The starting design is an antibody Fv modelled against a bacterial metallo-beta-lactamase domain-containing protein, of which the sequence here may be just one domain.

Target: MLSIKPIKALSDNYIWLVTTNEGSIVIDPGESKQIIDLVKSNEIDLEGILITHHHYDHTNGIEEILKYKKVEVFGPKK

Starting Fv: VH: EVQLVESGGGLVQPGGSLRLSCEASEITLRKYLMNWVRQAPGKGLEWVSIIYRRGQTNYADSVKGRFTISRDNSKNTMYLQMNSLRAEDTAVYYCAREDDYPGIEFWGQGTLVTVSS VL: QSVLTQPPSVSAAPGQKVTISCSGSSSNIEDNDVSWYQQLPGTAPKLLIYDDDKRLSGIPDRFSGSKSGTSATLGITGLQTGDEADYYCGTYLVKLRKYVFGGGTKLTVL

The predicted pose of the binder on its target:
């Protein structure tokens, strides 16, 4: 079963959450707090991060998530 | 109780190959980050490799290109294929599970690899 | 050599306190979480402290961790002869997706 949900970020952007029976992937997380809160509350089982916009600076958001839970990062390389 | 059991160590000549295995009980390896960590006799710990839950891998520079970590989910077993072995690879090799904690919580008892002529 | 520097050895008498330092840089100790491991002679390492200062379940409260800037410290109070072991700091470098360990510290209880 596939679920795709938007998470409204404070920067007026959406963070997309894709969930399957194997866990959740977040797409282009510009912020970390809401994702980390969902993981802490067991509302999602974070399995990966997909990056589609490598020229936009999201580095702190991704790094903060990875400090909390080590997951794979997918997407275009630099 | 969770147990990690390494096997496949032994004596091998430089340039040779070995495959180490790590079998797990009471857990599904696919759900965890799995690591190989080695310790040369009388020396400290050296991280070797990691396999992530979805199969991405990473390696220490000293083994990159020679070692391959892999997992067979149907056998609940992790492997370390070691090629082009060198004397410097002589060590006890630990299979280790990382859980939700930052840090490597569960360790096997290790398997000795000796690379010598 | 390890990018995380530990003293090669420390010693103290039973009942005393000892500290073991782990010195690094902003890119390892400061920016990432530090863990501490105990390795008793002839055994596999055992996780003691994670997330800089949190004890793993079952670890006595005489073991403590702390971090300030680019340096981390393991404290052990009420030393016992069973505490003789090698102690390692470790950290996962988030940017490089690699673990690194300190060179280890041998604790002798005299």
């Amino acid at each position: 079963m596939l679920s795709i949900k938007p998470i409204k970020a404070l920067s007026d952007n959406y963070i997309w959450l894709v969930t399957t029976n194997e866990g959740s992937i977040v797409i282009d997380p510009g912020e970390s707090k809401q994702i980390i809160d969902l993981v802490k509350s067991n509302e999602i089982d974070l399995e990966g991060i997909l990056i589609t916009h490598h020229h936009y600076d999201h580095t702190n958001g991704i790094e903060e998530i990875l400090k909390y839970k080590k997951v794979e990062v997918f997407g275009p390389k630099k | 109780e969770v147990q990690l059991v390494e096997s496949g160590g032994g004596l091998v000549q430089p340039g040779g190959s070995l495959r180490l295995s790590c079998e797990a009980s009471e857990i599904t390896l696919r759900k965890y980050l799995m690591n190989w960590v080695r310790q040369a006799p009388g020396k400290g710990l050296e991280w070797v490799s990691i396999i992530y839950r979805r199969g991405q891998t990473n390696y220490a520079d000293s083994v990159k290109g020679r070692f391959t970590i892999s997992r067979d989910n149907s056998k609940n077993t992790m492997y370390l294929q070691m090629n082009s072995l060198r004397a410097e690879d002589t060590a006890v090799y630990y299979c280790a599970r990382e859980d939700d904690y930052p840090g490597i919580e569960f360790w096997g008892q290790g398997t000795l690899v000796t690379v010598s002529s | 050599q390890s990018v995380l520097t530990q003293p090669p050895s420390v010693s103290a008498a039973p009942g005393q306190k000892v500290t073991i330092s782990c010195s690094g840089s902003s890119s390892n100790i400061e920016d990432n979480d530090v863990s501490w491991y105990q390795q008793l002679p002839g055994t596999a390492p055992k996780l003691l402290i994670y997330d800089d200062d949190k004890r793993l379940s079952g670890i006595p409260d005489r073991f403590s961790g702390s971090k300030s800037g680019t340096s981390a410290t393991l404290g052990i109070t009420g030393l016992q002869t069973g505490d003789e072991a090698d102690y390692y700091c470790g950290t996962y470098l988030v940017k490089l997706r690699k673990y690194v360990f300190g060179g280890g510290t041998k604790l002798t209880v005299l």

Numbering is sequential along each chain. The structures and binding effects are all computed estimates that only experiments could confirm.

Heavy L33 and light Y92 rest against target K70, a loop lysine that forms a salt bridge with heavy E98. CDR-H2 lies along target E72, while heavy R30 and R54 pair with target E22. The light chain meets a target helix at E63, L66 and K67. Each mutant is compared with the parent, the best design so far.

## Mutant 1

The heavy E98D and light D33I/Y92F mutant probably binds the target far better than the start. In CDR-H3, the shorter aspartate keeps the salt bridge to target K70, which also gains contacts with heavy D100 and Y52. In CDR-L1, light D33 only grazed target K67, whereas isoleucine packs against K67 and Y68, plausibly suiting their hydrocarbon surfaces. Light F92 still rests on target K70. No single mutation can take the credit, and all three enter the new parent.

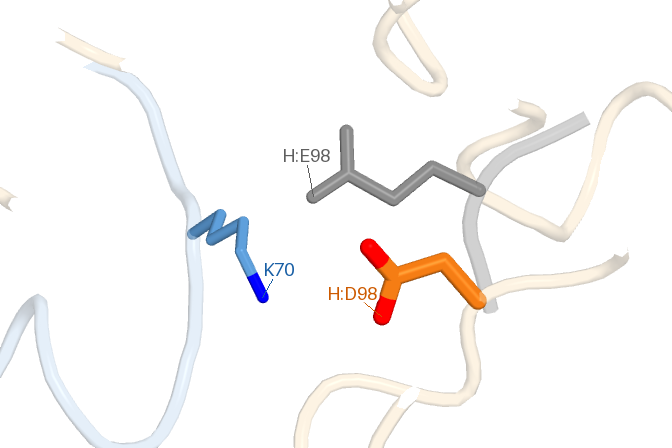
Heavy E98D beside target K70, with the old side chain gray, the new one orange and the target's residues blue. Throughout, dashed lines are the polar contacts of just the one model drawn; the discussion ignores those that don't recur across predictions.

## Mutant 2

When heavy D98N and light D31L/F92W are applied, binding should weaken greatly. The mutant cannot be placed reliably on the target, so explanations are tentative. Asparagine lacks the charge that paired heavy D98 with target K70, and tryptophan may crowd that same lysine.

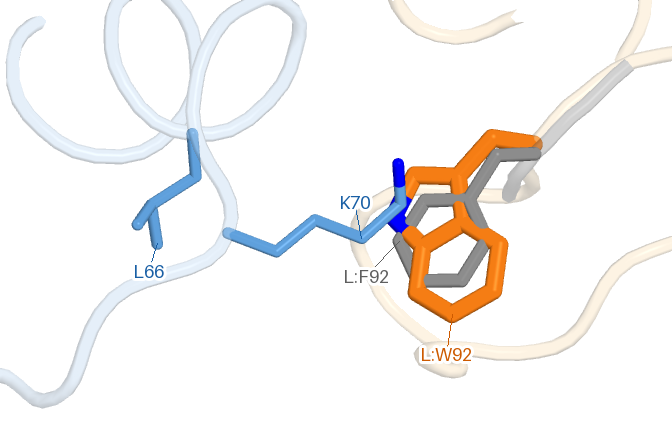
Light F92W, overlaid on the parent's pose, near target L66 and K70.

## Mutant 3

With heavy L33N/Y101W and light F92L, predicted affinity falls steeply, and no dependable binding position emerges. Heavy L33 and light F92 both packed against target K70, and a polar amide and a smaller leucine may cover it poorly. Tryptophan also adds bulk where heavy Y101 met target K40 and Y68.

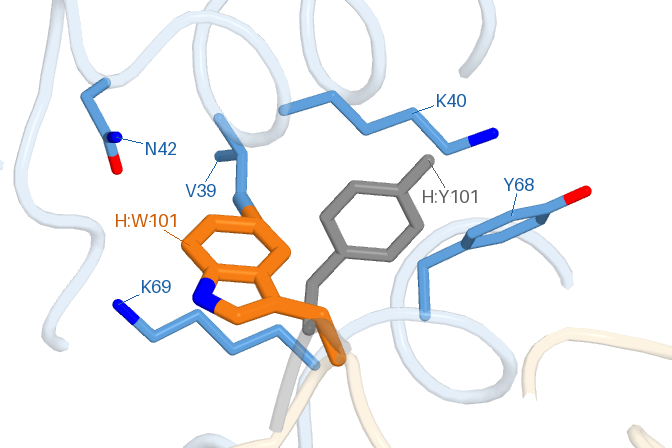
Heavy Y101W amid target V39, K40, N42, Y68 and K69.

## Mutant 4

Next to the parent, the heavy T57I/E105R and light I33F/K54E mutant is predicted to bind worse. Only light 33 touches the target consistently, and phenylalanine there still meets K67 and Y68. Salt bridges from heavy D100 to target K70 and from light D51 to target K40 disappear, perhaps because the larger ring shifts the fit.

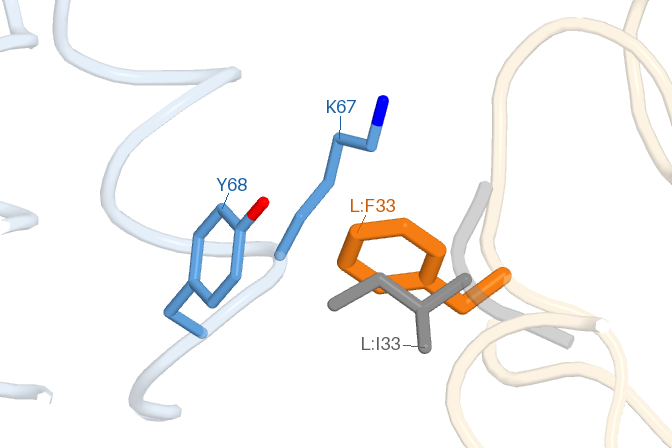
Light I33F beside target K67 and Y68.

## Mutant 5

In the heavy R54F and light I33D/F92Y mutant, the modelled interaction is weakened. Phenylalanine in CDR-H2 packs against target E47, E72 and F74 but gives up arginine's salt bridge to E72. Light 33, an aspartate again, loses its packing on target K67 and Y68, and the light D51 salt bridge to target K40 goes too.

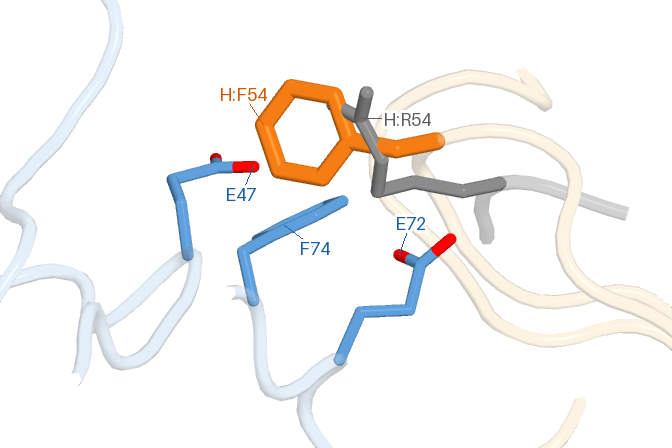
Heavy R54F near target E47, E72 and F74.

## Mutant 6

The heavy P102I and light D31R/K95R mutant probably binds the target better. Light R31 keeps its backbone hydrogen bond to target K67 and now reaches E63. In CDR-L3, light R95 adds a salt bridge to target E63, where lysine had only packed. Arginine's long reach and broad charged tip may suit this helical glutamate, while heavy 102 makes no lasting contact. This mutant becomes the parent.

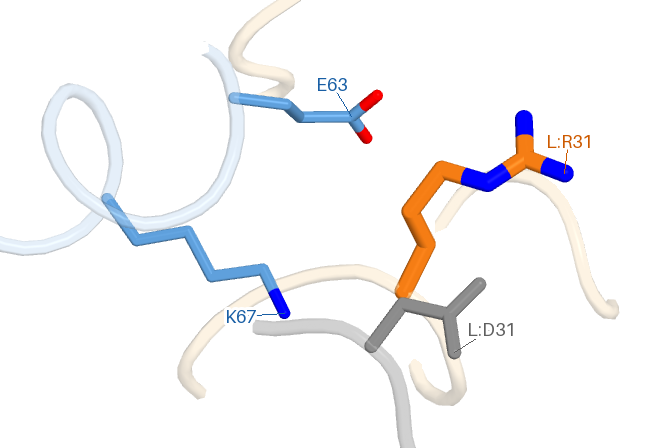
Light D31R beside target E63 and K67.

## Mutant 7

When light I33Q/F92T/V94Y is applied, binding should weaken sharply. The resulting pose is too uncertain to read, but each mutation alters a hydrophobic contact. Light I33 and F92 turn polar, and a bulky tyrosine replaces the compact light V94 against target L66 and K67.

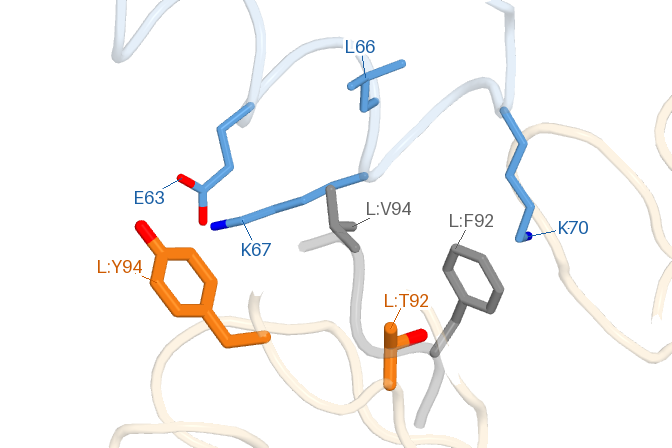
Light V94Y and F92T, overlaid on the parent's pose, near target E63, L66, K67 and K70.

## Mutant 8

With heavy R54F and light R31D/I33D, predicted affinity falls. Heavy 54 loses the salt bridge it makes with target E47 in this parent. Light D31 no longer reaches target E63, and light D33 only brushes K67. CDR-H2 gains backbone hydrogen bonds to target E72, but these apparently cannot offset the losses, which include heavy-chain contacts with target K70.

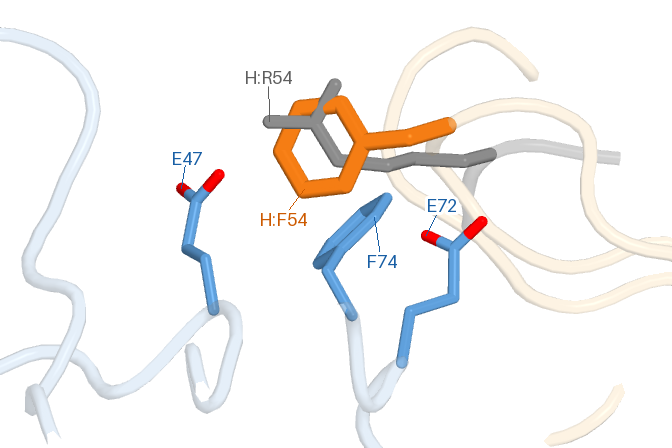
Heavy R54F with target E47, E72 and F74.

## Mutant 9

Next to the parent, the heavy L33K/D100K and light V94D/R95Q mutant is expected to bind far worse. No trustworthy complex is found. The new heavy-chain lysines would face target K69 and K70, inviting repulsion. Light D94 puts charge on a hydrophobic contact, and light Q95 cannot form a salt bridge with target E63.

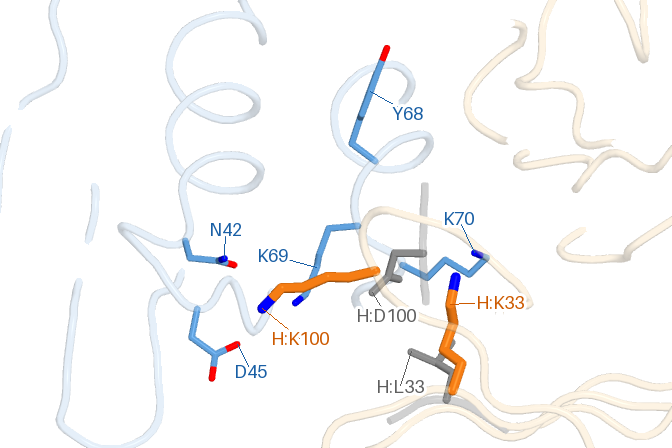
Heavy D100K and L33K, overlaid on the parent's pose, near target Y68, K69 and K70.

## Mutant 10

In the heavy I50V/R54P/D98T/Y101W mutant, the predicted interaction is greatly weakened, leaving its placement unclear. Threonine removes an acidic partner of target K70, and proline removes the arginine paired with target E47 while restricting the CDR-H2 backbone. Either could matter, as could the larger ring at heavy 101.

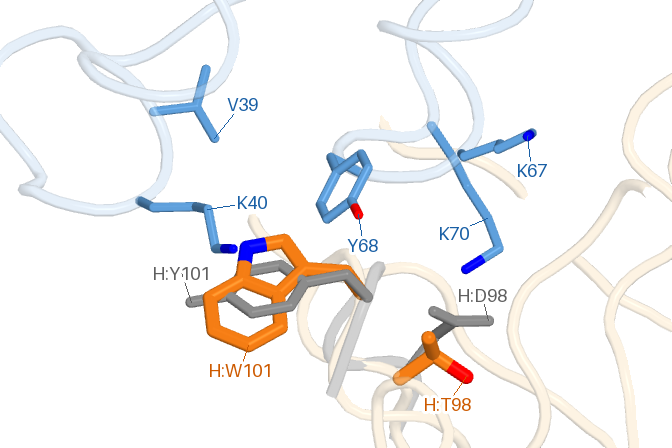
Heavy Y101W and D98T, overlaid on the parent's pose, near target K40, Y68 and K70.

## Mutant 11

The heavy L33I/D98L/D100E mutant probably binds the target far worse. It finds no convincing pose, and all three positions bordered target K70. Leucine cannot balance the lysine's charge, and glutamate, though still acidic, may be too long to reproduce the hydrogen bond from heavy D100 to the target backbone.

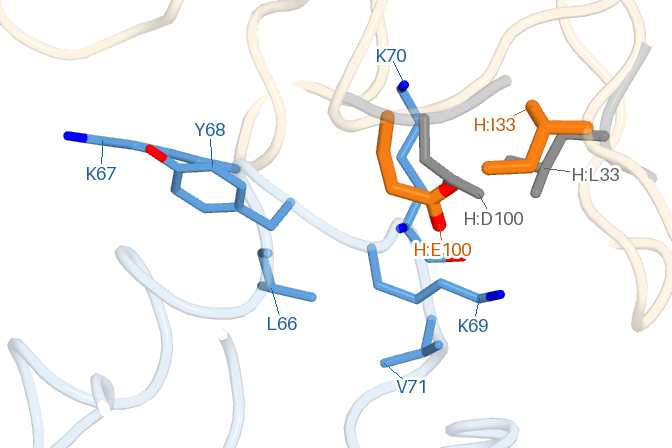
Heavy D100E and L33I, overlaid on the parent's pose, along target L66 to V71.

## Mutant 12

When heavy R54N and light R31Y/D51E/Y99F are applied, binding should stay about the same. Light Y31 hydrogen-bonds to target E63, and light E51 keeps the salt bridge to target K40 while packing against Y68. Heavy N54 trades a salt bridge for a hydrogen bond to target E72, and light F99, lacking a hydroxyl, lets go of target K70. Gains and losses may cancel, and the parent is kept.

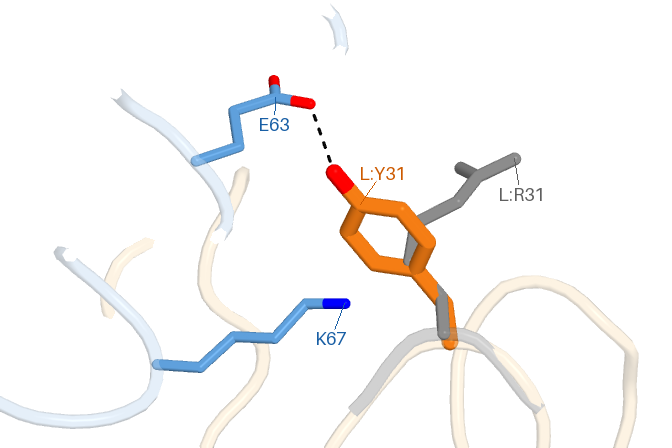
Light R31Y beside target E63 and K67.

## Mutant 13

With heavy D98S/D100N and light F92Y/V94P, predicted affinity drops steeply, and the model cannot settle on a pose. Both CDR-H3 aspartates beside target K70 become neutral, which probably leaves its charge poorly balanced. Proline may also distort CDR-L3 where it meets target L66 and K67.

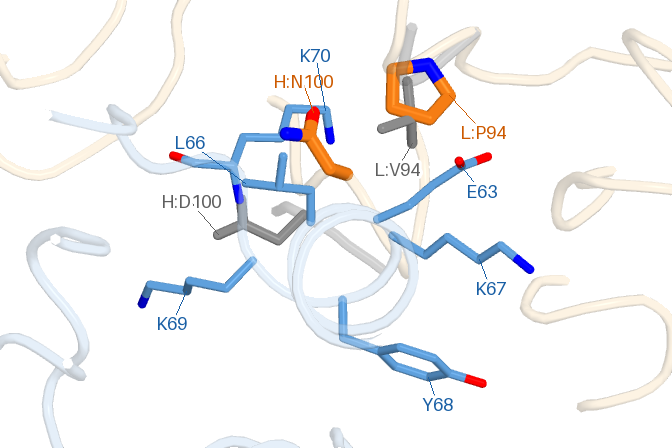
Heavy D100N and light V94P, overlaid on the parent's pose, near target L66, K67, K69 and K70.

## Mutant 14

Next to the parent, the heavy D98S/Y101F and light R95K mutant is predicted to bind far worse, again without a reliable pose. Heavy 101 stays aromatic and light 95 stays basic, so suspicion falls on the lost salt bridge from heavy D98 to target K70, though that mutation is never tested alone.

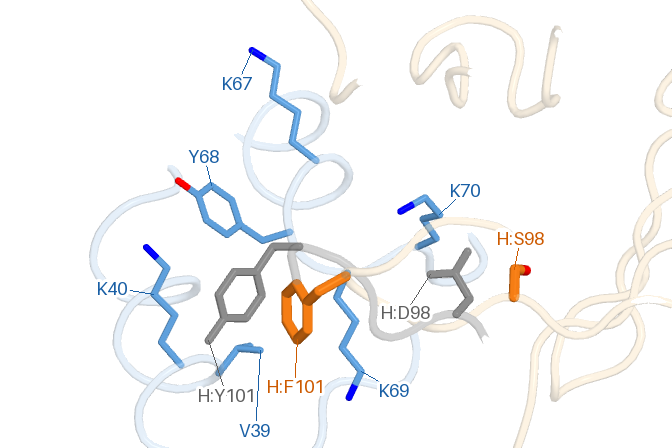
Heavy Y101F and D98S near target K40, Y68 and K70.

## Mutant 15

In the heavy D100Y and light I33Y/F92Y mutant, the computed interaction is weakened. Heavy Y100 lies along target K69, K70 and V71 and keeps a backbone hydrogen bond, but aspartate's side-chain bond to the K70 backbone is gone, as is that of heavy R53. Light Y33 touches target K67 but loses Y68. Larger rings do not seem to fit better here.

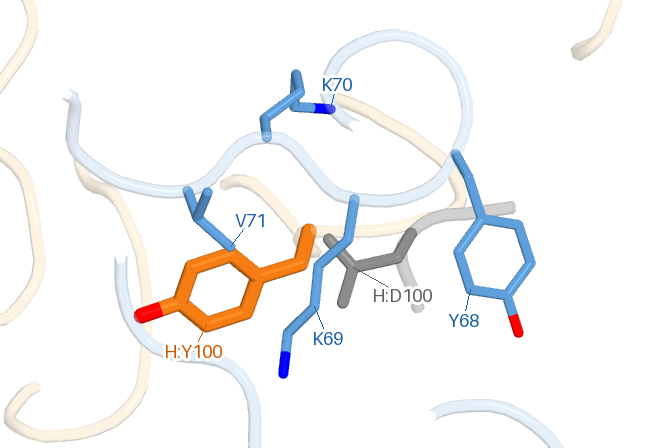
Heavy D100Y beside target Y68, K69, K70 and V71.

## Mutant 16

The heavy I104L/E105R and light K54E/L96E mutant probably binds the target better. None of these residues touches the target consistently, so direct contacts do not explain the gain. Light D51 in CDR-L2 now packs against and hydrogen-bonds to target Y68, hinting at a loop adjustment, while heavy R54 loses target E47. Heavy E105R and light K54E also appeared in mutant 4, so their effect may depend on the accompanying mutations. All four are carried forward.

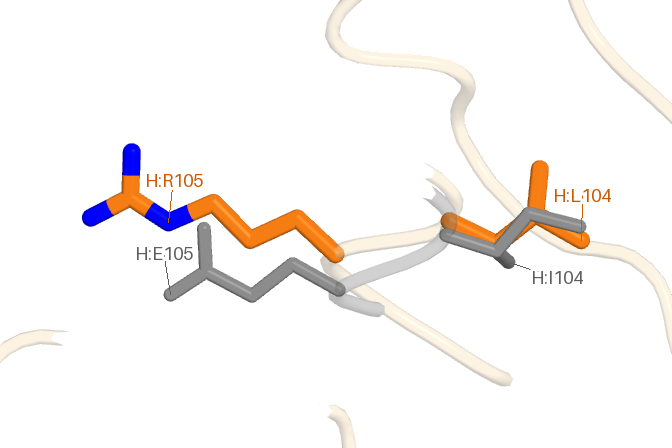
Heavy I104L and E105R, with no target residue close enough to be drawn.

## Mutant 17

When heavy Y52V/R54F/Y101W and light Y99R are applied, binding should weaken. Heavy V52 hardly reaches target K70, and light R99 replaces a hydrogen bond to that lysine with a nearby positive charge. Heavy F54 forfeits the salt bridge to target E72. Heavy W101 reaches target V39 but loses the backbone hydrogen bond to Y68. New salt bridges from heavy R53 and D100 apparently do not compensate.

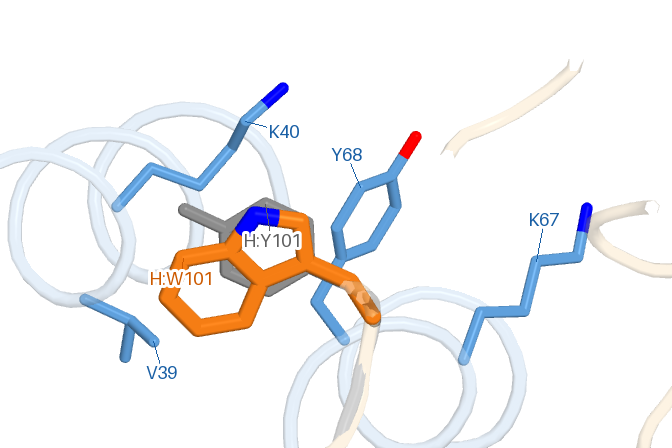
Heavy Y101W near target V39, K40, K67 and Y68.

## Mutant 18

With heavy D100K/Y101M and light D51P, predicted affinity falls sharply. Heavy K100 loses the hydrogen bonds to target K70 and only skims N42 and K69. Heavy M101 keeps target K40 but releases Y68, and light P51 touches neither. Losing the hold on both target Y68 and the K70 backbone plausibly explains the drop.

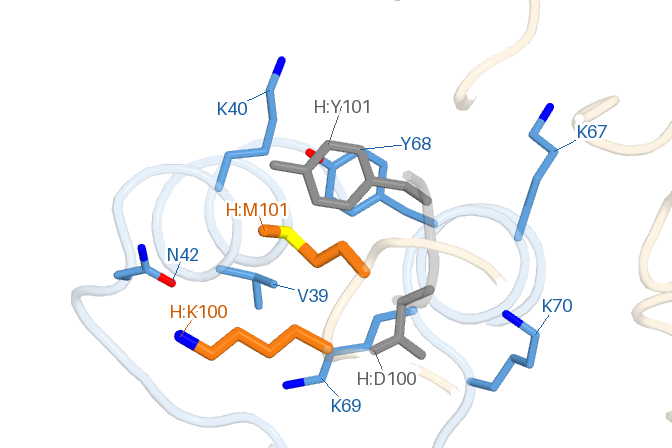
Heavy Y101M and D100K near target K40, N42, Y68, K69 and K70.

## The final design

The best design is mutant 16, which carries heavy E98D/P102I/I104L/E105R and light D31R/D33I/K54E/Y92F/K95R/L96E. It is predicted to bind far better than the start, with moderate confidence in its interface.

Final Fv: VH: EVQLVESGGGLVQPGGSLRLSCEASEITLRKYLMNWVRQAPGKGLEWVSIIYRRGQTNYADSVKGRFTISRDNSKNTMYLQMNSLRAEDTAVYYCARDDDYIGLRFWGQGTLVTVSS VL: QSVLTQPPSVSAAPGQKVTISCSGSSSNIERNIVSWYQQLPGTAPKLLIYDDDERLSGIPDRFSGSKSGTSATLGITGLQTGDEADYYCGTFLVRERKYVFGGGTKLTVL

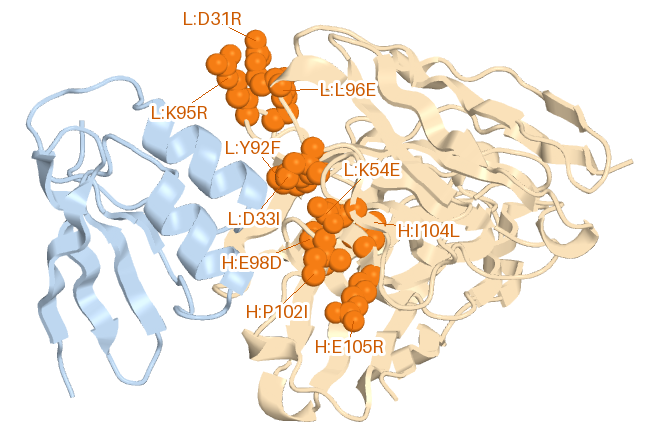
The whole final complex, with the target pale blue, the binder pale orange and the side chains that differ from the start as orange spheres.

The predictions favor a binder built around target K70. Aspartate at heavy 98 pairs with its charge, aspartate at heavy 100 bonds to its backbone, and heavy L33, heavy Y52 and light F92 pack around its side chain. On the target's helices, they favor compact hydrophobic residues at light 33 and 94 against L66, K67 and Y68, tyrosine at heavy 101 and an acid at light 51 for K40 and Y68, and arginine at light 95 for E63. Light 31 and heavy 54 seem more tolerant, accepting arginine or, within one combination, tyrosine and asparagine respectively.

The predictions argue against removing the acid at heavy 98, adding positive charge beside target K69 and K70, making the hydrophobic contacts small and polar, or enlarging side chains merely to touch more surface. Because mutations always came in groups, each of these preferences remains an inference.